# Mutations in a minibinder designed against a Pontibacillus GCN5 family acetyltransferase

The target is a GCN5 family acetyltransferase from Pontibacillus.

Target sequence: MIERLQNNLPDVAKEIIELQKRSYPIEARLLGVKKLPPMADTAEQIENTNEMFFGYREENRLLGVIGCEELREVNVLARLAVHPDYLQQGIASRLLEHLLEEVPLPLEVMTGRSNTPAIELYEKYGFHYEGDSVMTEEGIELVRLVKT

Starting binder sequence: MSKSVERIANFVKELAKEMGFDYEAMGVKIYFEPAKSPDEPSYLVVKFEHNGLKVEINYPKSAEEVKNLTDKEIYKIARMIHAFTKLKDPFSQ

This is the structural model for those sequences.
Amino acid sequence: MIERLQNNLPDVAKEIIELQKRSYPIEARLLGVKKLPPMADTAEQIENTNEMFFGYREENRLLGVIGCEELREVNVLARLAVHPDYLQQGIASRLLEHLLEEVPLPLEVMTGRSNTPAIELYEKYGFHYEGDSVMTEEGIELVRLVKT
Amino acid sequence: MSKSVERIANFVKELAKEMGFDYEAMGVKIYFEPAKSPDEPSYLVVKFEHNGLKVEINYPKSAEEVKNLTDKEIYKIARMIHAFTKLKDPFSQ
Repeated sequence: MIERLQNNLPDVAKEIIELQKRSYPIEARLLGVKKLPPMADTAEQIENTNEMFFGYREENRLLGVIGCEELREVNVLARLAVHPDYLQQGIASRLLEHLLEEVPLPLEVMTGRSNTPAIELYEKYGFHYEGDSVMTEEGIELVRLVKT
Repeated sequence: MSKSVERIANFVKELAKEMGFDYEAMGVKIYFEPAKSPDEPSYLVVKFEHNGLKVEINYPKSAEEVKNLTDKEIYKIARMIHAFTKLKDPFSQ
């Protein structure tokens, strides 16, 4: 069900990218055609990153992914994506629980202020806001949460 | 003041190498913006761009505070920039 992904394998890197692209809301994808920057890595970047990936699989399909990068003093939750047809089935919770068992604290994450489901999930697991929000020139408000 | 800001920028550049973000490609700019009036704050301003998103962070700091900014505080600035490079989808649920 939940497994460490071998992202150095090209097929696995492709699965991660495809899941992340599918998890984008339709509005964000349409904006990405004009103004929204590309948020996903290339397959080559995923194959070569130090980021640690865990995946949720059903019937050999990747339905959720969580990525974490270890720094000297903190772990950064780089991504958490769930297949849109499988939302609200506890997949994100299971992935976050697994990550919290595998990496030491502190763990931090940045997300959009408008991403209420993600923020509620992080707060449920003991994350709290740290610092002021950041506004991009495009008007996207970003917040940072930390679990210590 | 220019020496203080240069020290901060140089340490952020060193931290960028350790953390793995490209200070130059992101166009990182760090400068001090003096108070516009006695009743308003001055700022340490940090600007950068990643994947087409442009960010400006205004840290309220006096000139004395910037002059004495600790390595730990500078590390937090670099961490914020790095965290931004790890943001993959601000809209994903």

All structures and binding outcomes described here are computed predictions, not measurements.

## L to G at position 87

Binder L87 lies in a loop, and its contacts are unknown because the starting design cannot be placed reliably on the target. With this mutation, predicted association seems to deteriorate. The mutant cannot be placed either, so no contact explains the loss. The starting design is kept.

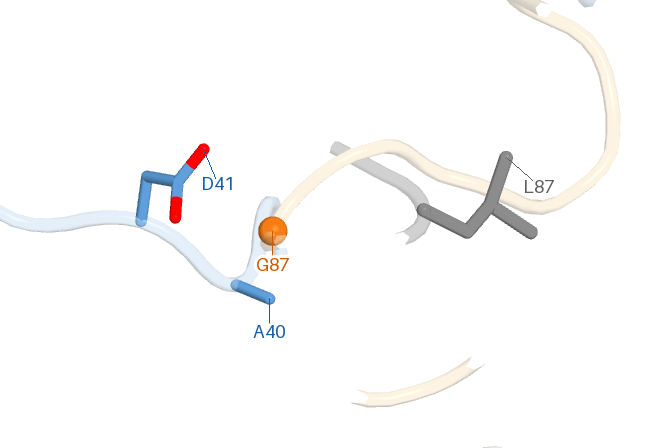
L to G at position 87 near target A40 and D41, with the old binder overlaid on the new pose, the old side chain gray, the new residue orange and target residues blue. In every panel, a dashed line is a polar contact in that particular model; only those that persist from model to model count as bonds in the text.

## L to V at position 53, D to E at position 89, Q to M at position 93

Binder L53 is in strand 3, and D89 and Q93 are in the terminal loop, all without known partners. Once these mutations are made, the modelled interaction stays about the same. Placement remains uncertain, and the mutant is set aside.

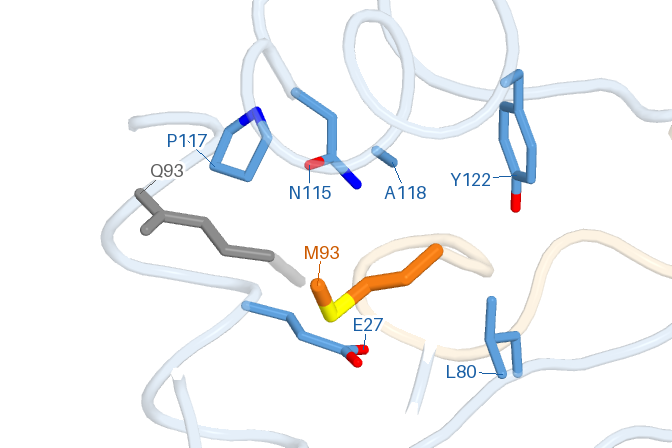
Q to M at position 93 near target N115, P117 and Y122, with the old binder overlaid.

## M to L at position 19, D to L at position 89, F to H at position 91

Neither M19 in binder helix 1 nor the two loop residues have assignable contacts. Relative to the best design so far, the mutations seem to leave predicted complex formation unaffected. No reliable binding mode emerges, and none is kept.

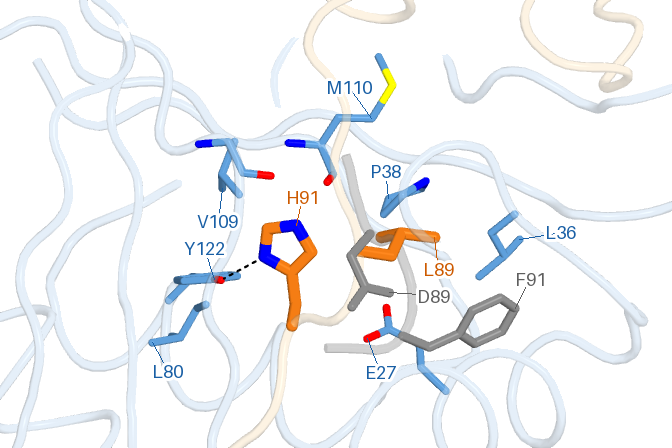
F to H at position 91 and D to L at position 89 near target E27, L80 and M110, with the old binder overlaid.

## L to W at position 53

Binder L53, whose partners are undefined, becomes a large aromatic residue. Next to the best design so far, this mutant is predicted to bind about equally well. The added bulk does not settle the binder's position and is not retained.

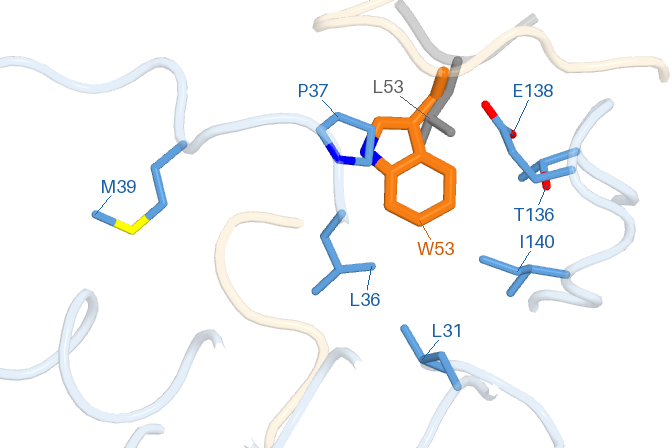
L to W at position 53 near target L36, P37 and T136.

## L to Q at position 53, R to E at position 79, K to Y at position 86

These mutations alter strand 3 and two basic residues of binder helix 3, all lacking defined contacts. With them, the binder is expected to hold the target less firmly. Without a trustworthy complex, the loss cannot be traced to any one mutation, and all are dropped.

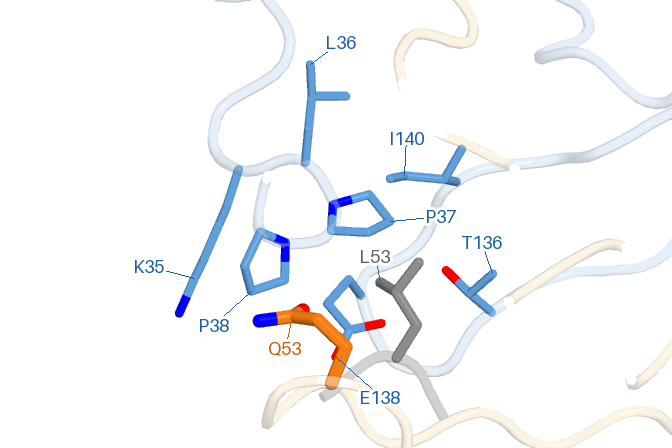
L to Q at position 53 near target P37, T136 and E138.

## E to M at position 18, K to N at position 54, S to Y at position 92

Binder E18, K54 and S92 lie in helix 1, strand 3 and the terminal loop, with no established partners. Once they are replaced, the predicted interaction is undermined. The docking is too uncertain to show why, and the starting design stays.

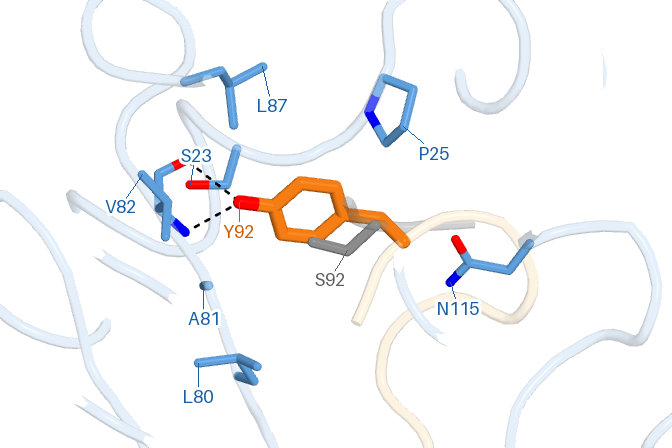
S to Y at position 92 near target L80, V82 and N115.

## E to Q at position 18, K to Y at position 54, F to Y at position 91

Binder E18 and K54 again lose their charges, and F91, likewise without known contacts, gains a hydroxyl. Relative to the best design so far, this seems to disfavor modelled complex formation. No dependable contacts explain the result, and the mutant is discarded.

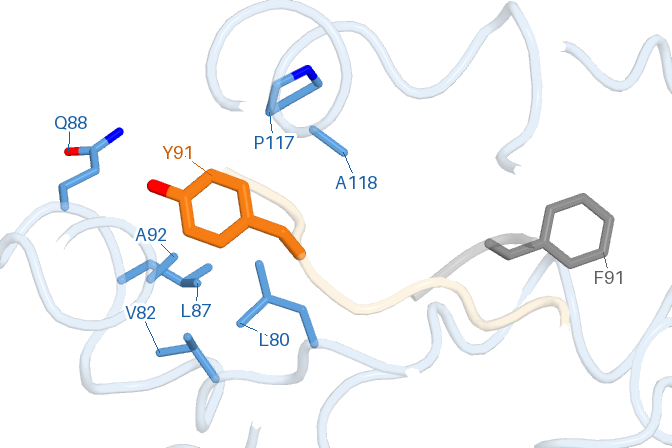
F to Y at position 91 near target L80, Q88 and P117, with the old binder overlaid.

## E to T at position 56, K to D at position 76, A to L at position 83

Binder E56 is in strand 3, and K76 and A83 are in helix 3, none with defined partners. Next to the best design so far, this mutant is predicted to bind better, and all three mutations are carried forward.

The binder now has a well-defined pose. Its L83 rests against target L71, V76, M110 and R144, while T56 only grazes target M135 and D76 has no consistent partner. Leucine plausibly fills a largely hydrophobic patch that alanine cannot reach, although its contribution is not isolated.

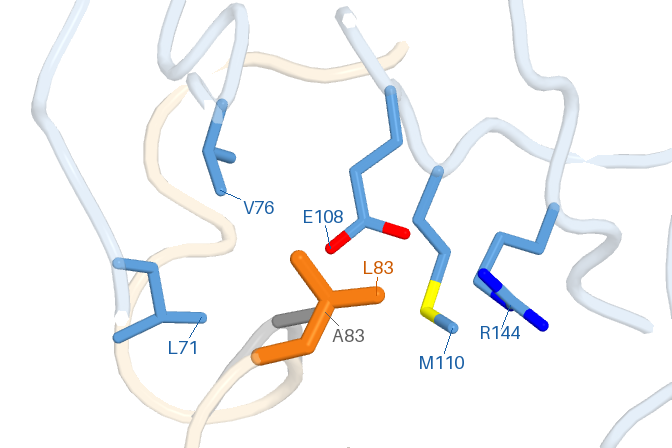
A to L at position 83 near target L71, V76, M110 and R144.

## K to Y at position 86

Binder K86, in helix 3, forms a salt bridge with target E69. With tyrosine there, the binder is expected to hold the target about as firmly. Y86 hydrogen-bonds to target E69 and lies against V76 and A78, perhaps offsetting the lost charge pair. Lysine is kept.

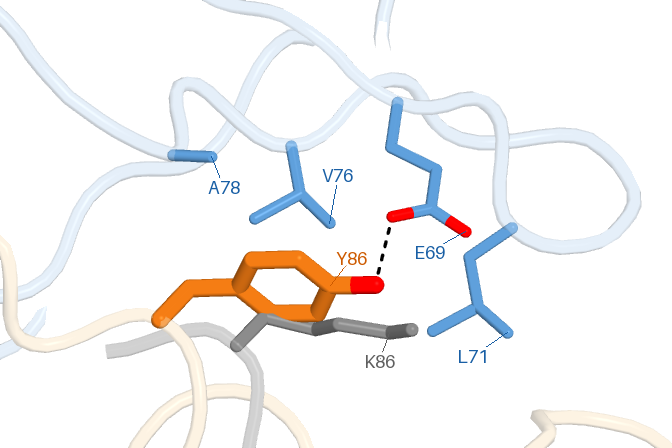
K to Y at position 86 near target E69, V76 and A78.

## F to L at position 84

Binder F84, in helix 3, contacts target M110 and L142. With leucine, predicted association seems to hold. L84 keeps only the M110 contact, suggesting that a smaller hydrophobic side chain suffices. The mutation is not carried forward.

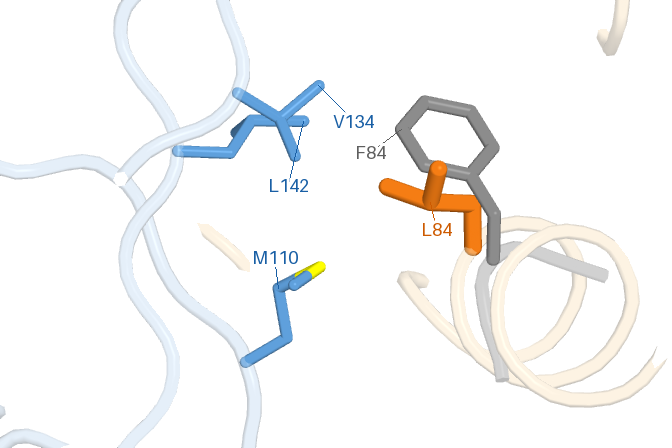
F to L at position 84 near target M110, V134 and L142.

## I to V at position 57

Binder I57, in strand 3, leans on target V134. Once it becomes valine, the modelled interaction is preserved. V57 reaches the same partner, so the extra methyl group appears dispensable. Isoleucine stays.

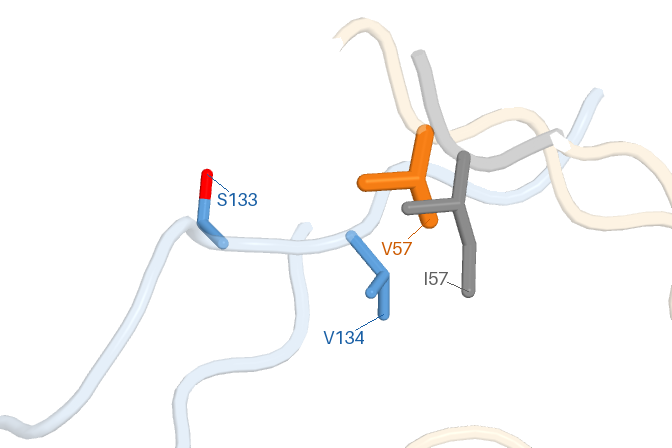
I to V at position 57 near target S133 and V134.

## L to M at position 53, L to M at position 83, D to F at position 89

Binder L53 touches target P37, L83 occupies the patch around target M110, and D89 skims target Q20, S23 and A78. Relative to the best design so far, the mutations seem to leave computed complex formation unaffected.

In a shifted pose, M53 still meets target P37, M83 meets V76, V109 and M110, and F89 reaches E27, L31 and L142. Binder P90 loses a backbone hydrogen bond to target T111. Gains and losses may cancel, and the mutant is not kept.

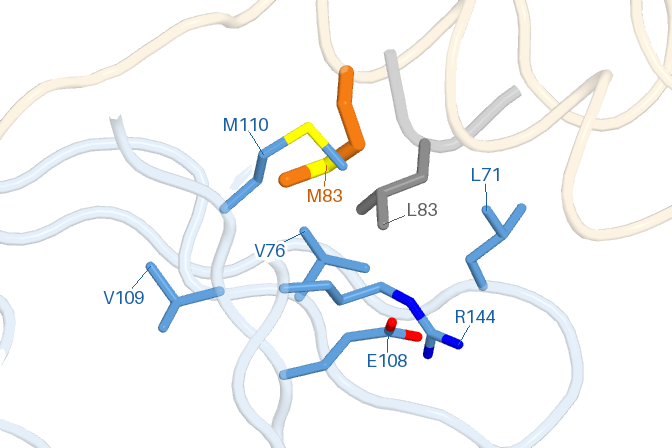
L to M at position 83 near target V76, V109 and M110.

## V to G at position 55

Binder V55, in strand 3, makes only glancing contact with target V134 and T136. Next to the best design so far, the glycine mutant is predicted to bind far better and is carried forward.

G55 itself only brushes target V134, M135 and T136. Elsewhere, binder F48 gains contact with target V134 and F91 with target L36, while P90 loses its hydrogen bond to target T111. Removing the side chain may let the target strand settle closer, but the contacts do not fully explain so large a gain.

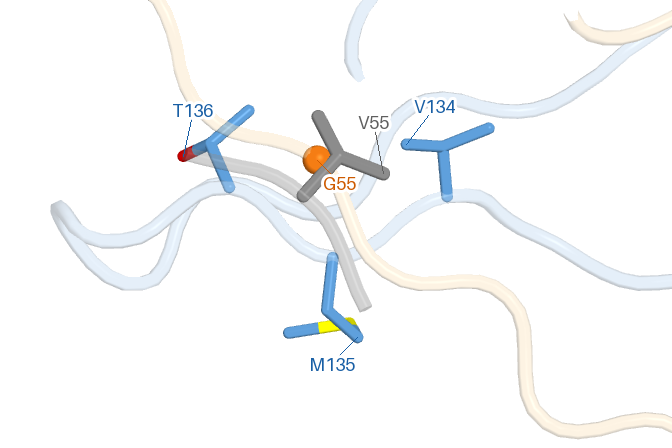
V to G at position 55 near target V134, M135 and T136.

## K to D at position 88

Binder K88, in the terminal loop, touches target A78 and forms a salt bridge with D41, but also lies against the positively charged R79. With aspartate, the binder is expected to hold the target far more firmly, and the mutation is carried forward.

The pose shifts, leaving D88 in light contact with target E27, A78 and R79. Binder Y75 and M80 now meet target E73 and M110, respectively, and H82 hydrogen-bonds to target E69, though some packing elsewhere is lost. Relief of repulsion from target R79 probably outweighs the lost salt bridge and may let helix 3 reseat.

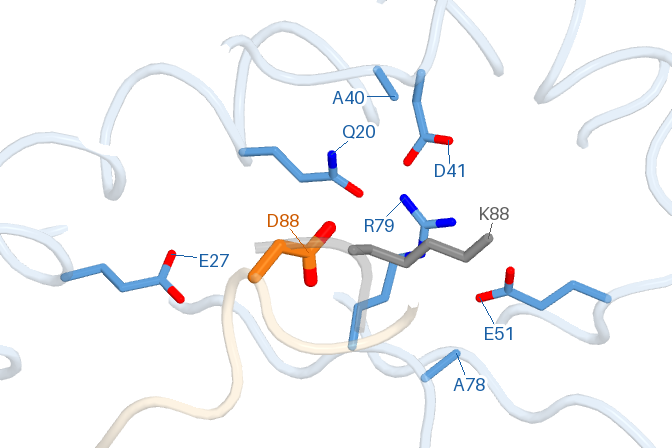
K to D at position 88 near target E27, D41, A78 and R79.

## D to N at position 89

The backbone of binder D89 hydrogen-bonds to target E27, with their negative charges close together. With asparagine, predicted association seems to hold. N89 keeps that bond, adds hydrogen bonds to target S23 and touches Y24. Neither these contacts nor the removed repulsion brings an evident benefit, and aspartate stays.

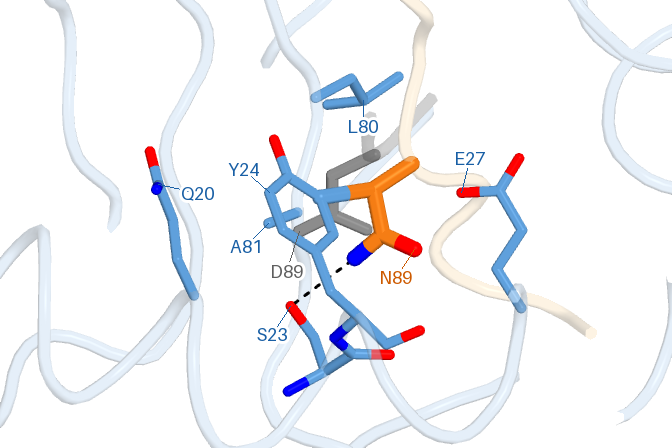
D to N at position 89 near target S23, Y24 and E27.

## D to R at position 76, R to L at position 79, D to P at position 88

Binder D76 pairs with target R144 near the like-charged E130. Binder R79 touches target V74 and pairs with E108 near the like-charged R144, while binder D88 makes little contact. Once all three are replaced, the modelled interaction is preserved.

R76 takes over the salt bridge to target E108, though close to R144, and L79 still touches V74. P88 nestles against target L77 through L80 and V109. The mutant is not kept, but it suggests that losing lysine at position 88 matters more than gaining a negative charge.

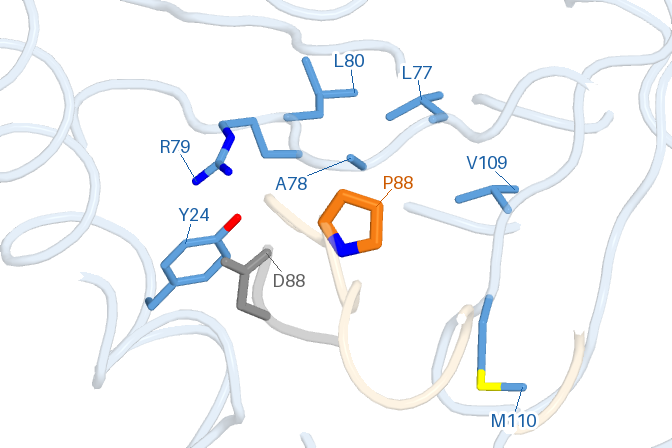
D to P at position 88 near target A78, R79, L80 and V109, with the old binder overlaid.

## E to Q at position 18, L to Y at position 83, F to R at position 91

Binder E18 forms a salt bridge with target R72. L83 sits against target E108, V109, M110 and R144, and F91 against target I26, E27 and L30. Relative to the best design so far, the mutations seem to strongly disfavor predicted complex formation and are dropped.

The binder can no longer be placed reliably. Tyrosine may crowd its site, arginine may suit the nonpolar helix face poorly, and glutamine cannot form the salt bridge, but these effects cannot be separated.

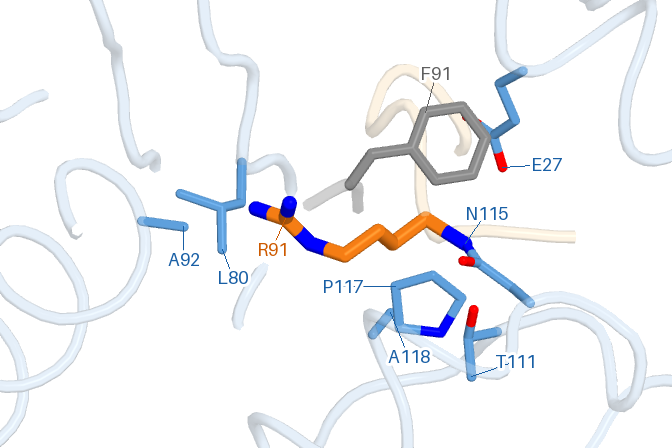
F to R at position 91 near target E27, L80, N115 and P117.

## L to V at position 87

Binder L87 contacts target M110, T111 and L142. Next to the best design so far, the valine mutant is predicted to bind about equally well. V87 retains target M110 and L142. Given the poorer result for glycine in the starting design, some hydrophobic bulk seems useful here. Leucine is kept.

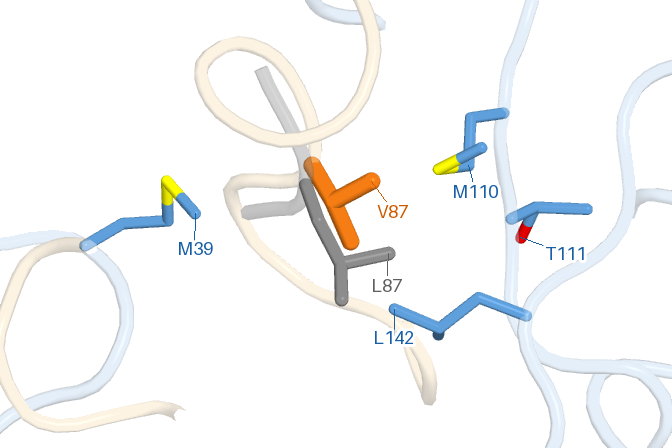
L to V at position 87 near target M110, T111 and L142.

## The best design and what the predictions favor

The best design overall is predicted to bind far better than the start. It carries V to G at position 55, E to T at position 56, K to D at position 76, A to L at position 83 and K to D at position 88.

Final binder sequence: MSKSVERIANFVKELAKEMGFDYEAMGVKIYFEPAKSPDEPSYLVVKFEHNGLKGTINYPKSAEEVKNLTDKEIYDIARMIHLFTKLDDPFSQ

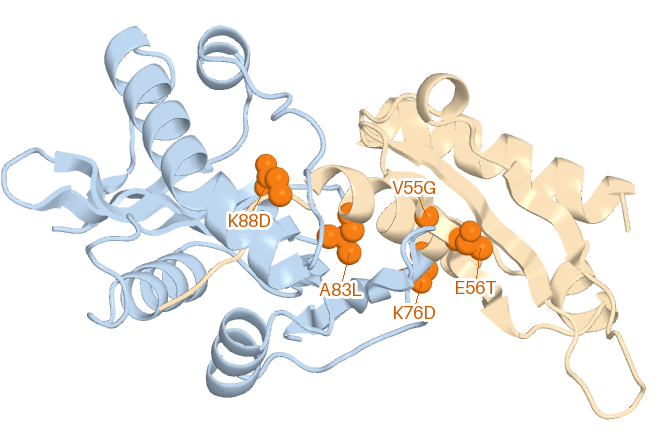
The final complex, with the target pale blue, the binder pale orange and side chains that differ from the start as orange spheres.

The predictions favor hydrophobic side chains at binder positions 80, 83, 84 and 87, gathered around target M110. Leucine is tolerated at 84 and valine at 87, as is methionine at 83 alongside other mutations. Binder strand 3 pairs through the backbones of K54 and T56 with target E137 and M135, and between them glycine is strongly preferred to valine.

Around this core, binder F91 covers target I26 and L30, and binder E18, D76, R79 and K86 form salt bridges with target R72, R144, E108 and E69, respectively. The last three appear replaceable when other contacts compensate, and extra contacts at position 89 bring no clear gain.

The predictions argue against lysine at binder position 88, beside target R79, and less certainly against glycine at 87. They also strongly disfavor combining tyrosine at 83 and arginine at 91 with loss of the charge at 18.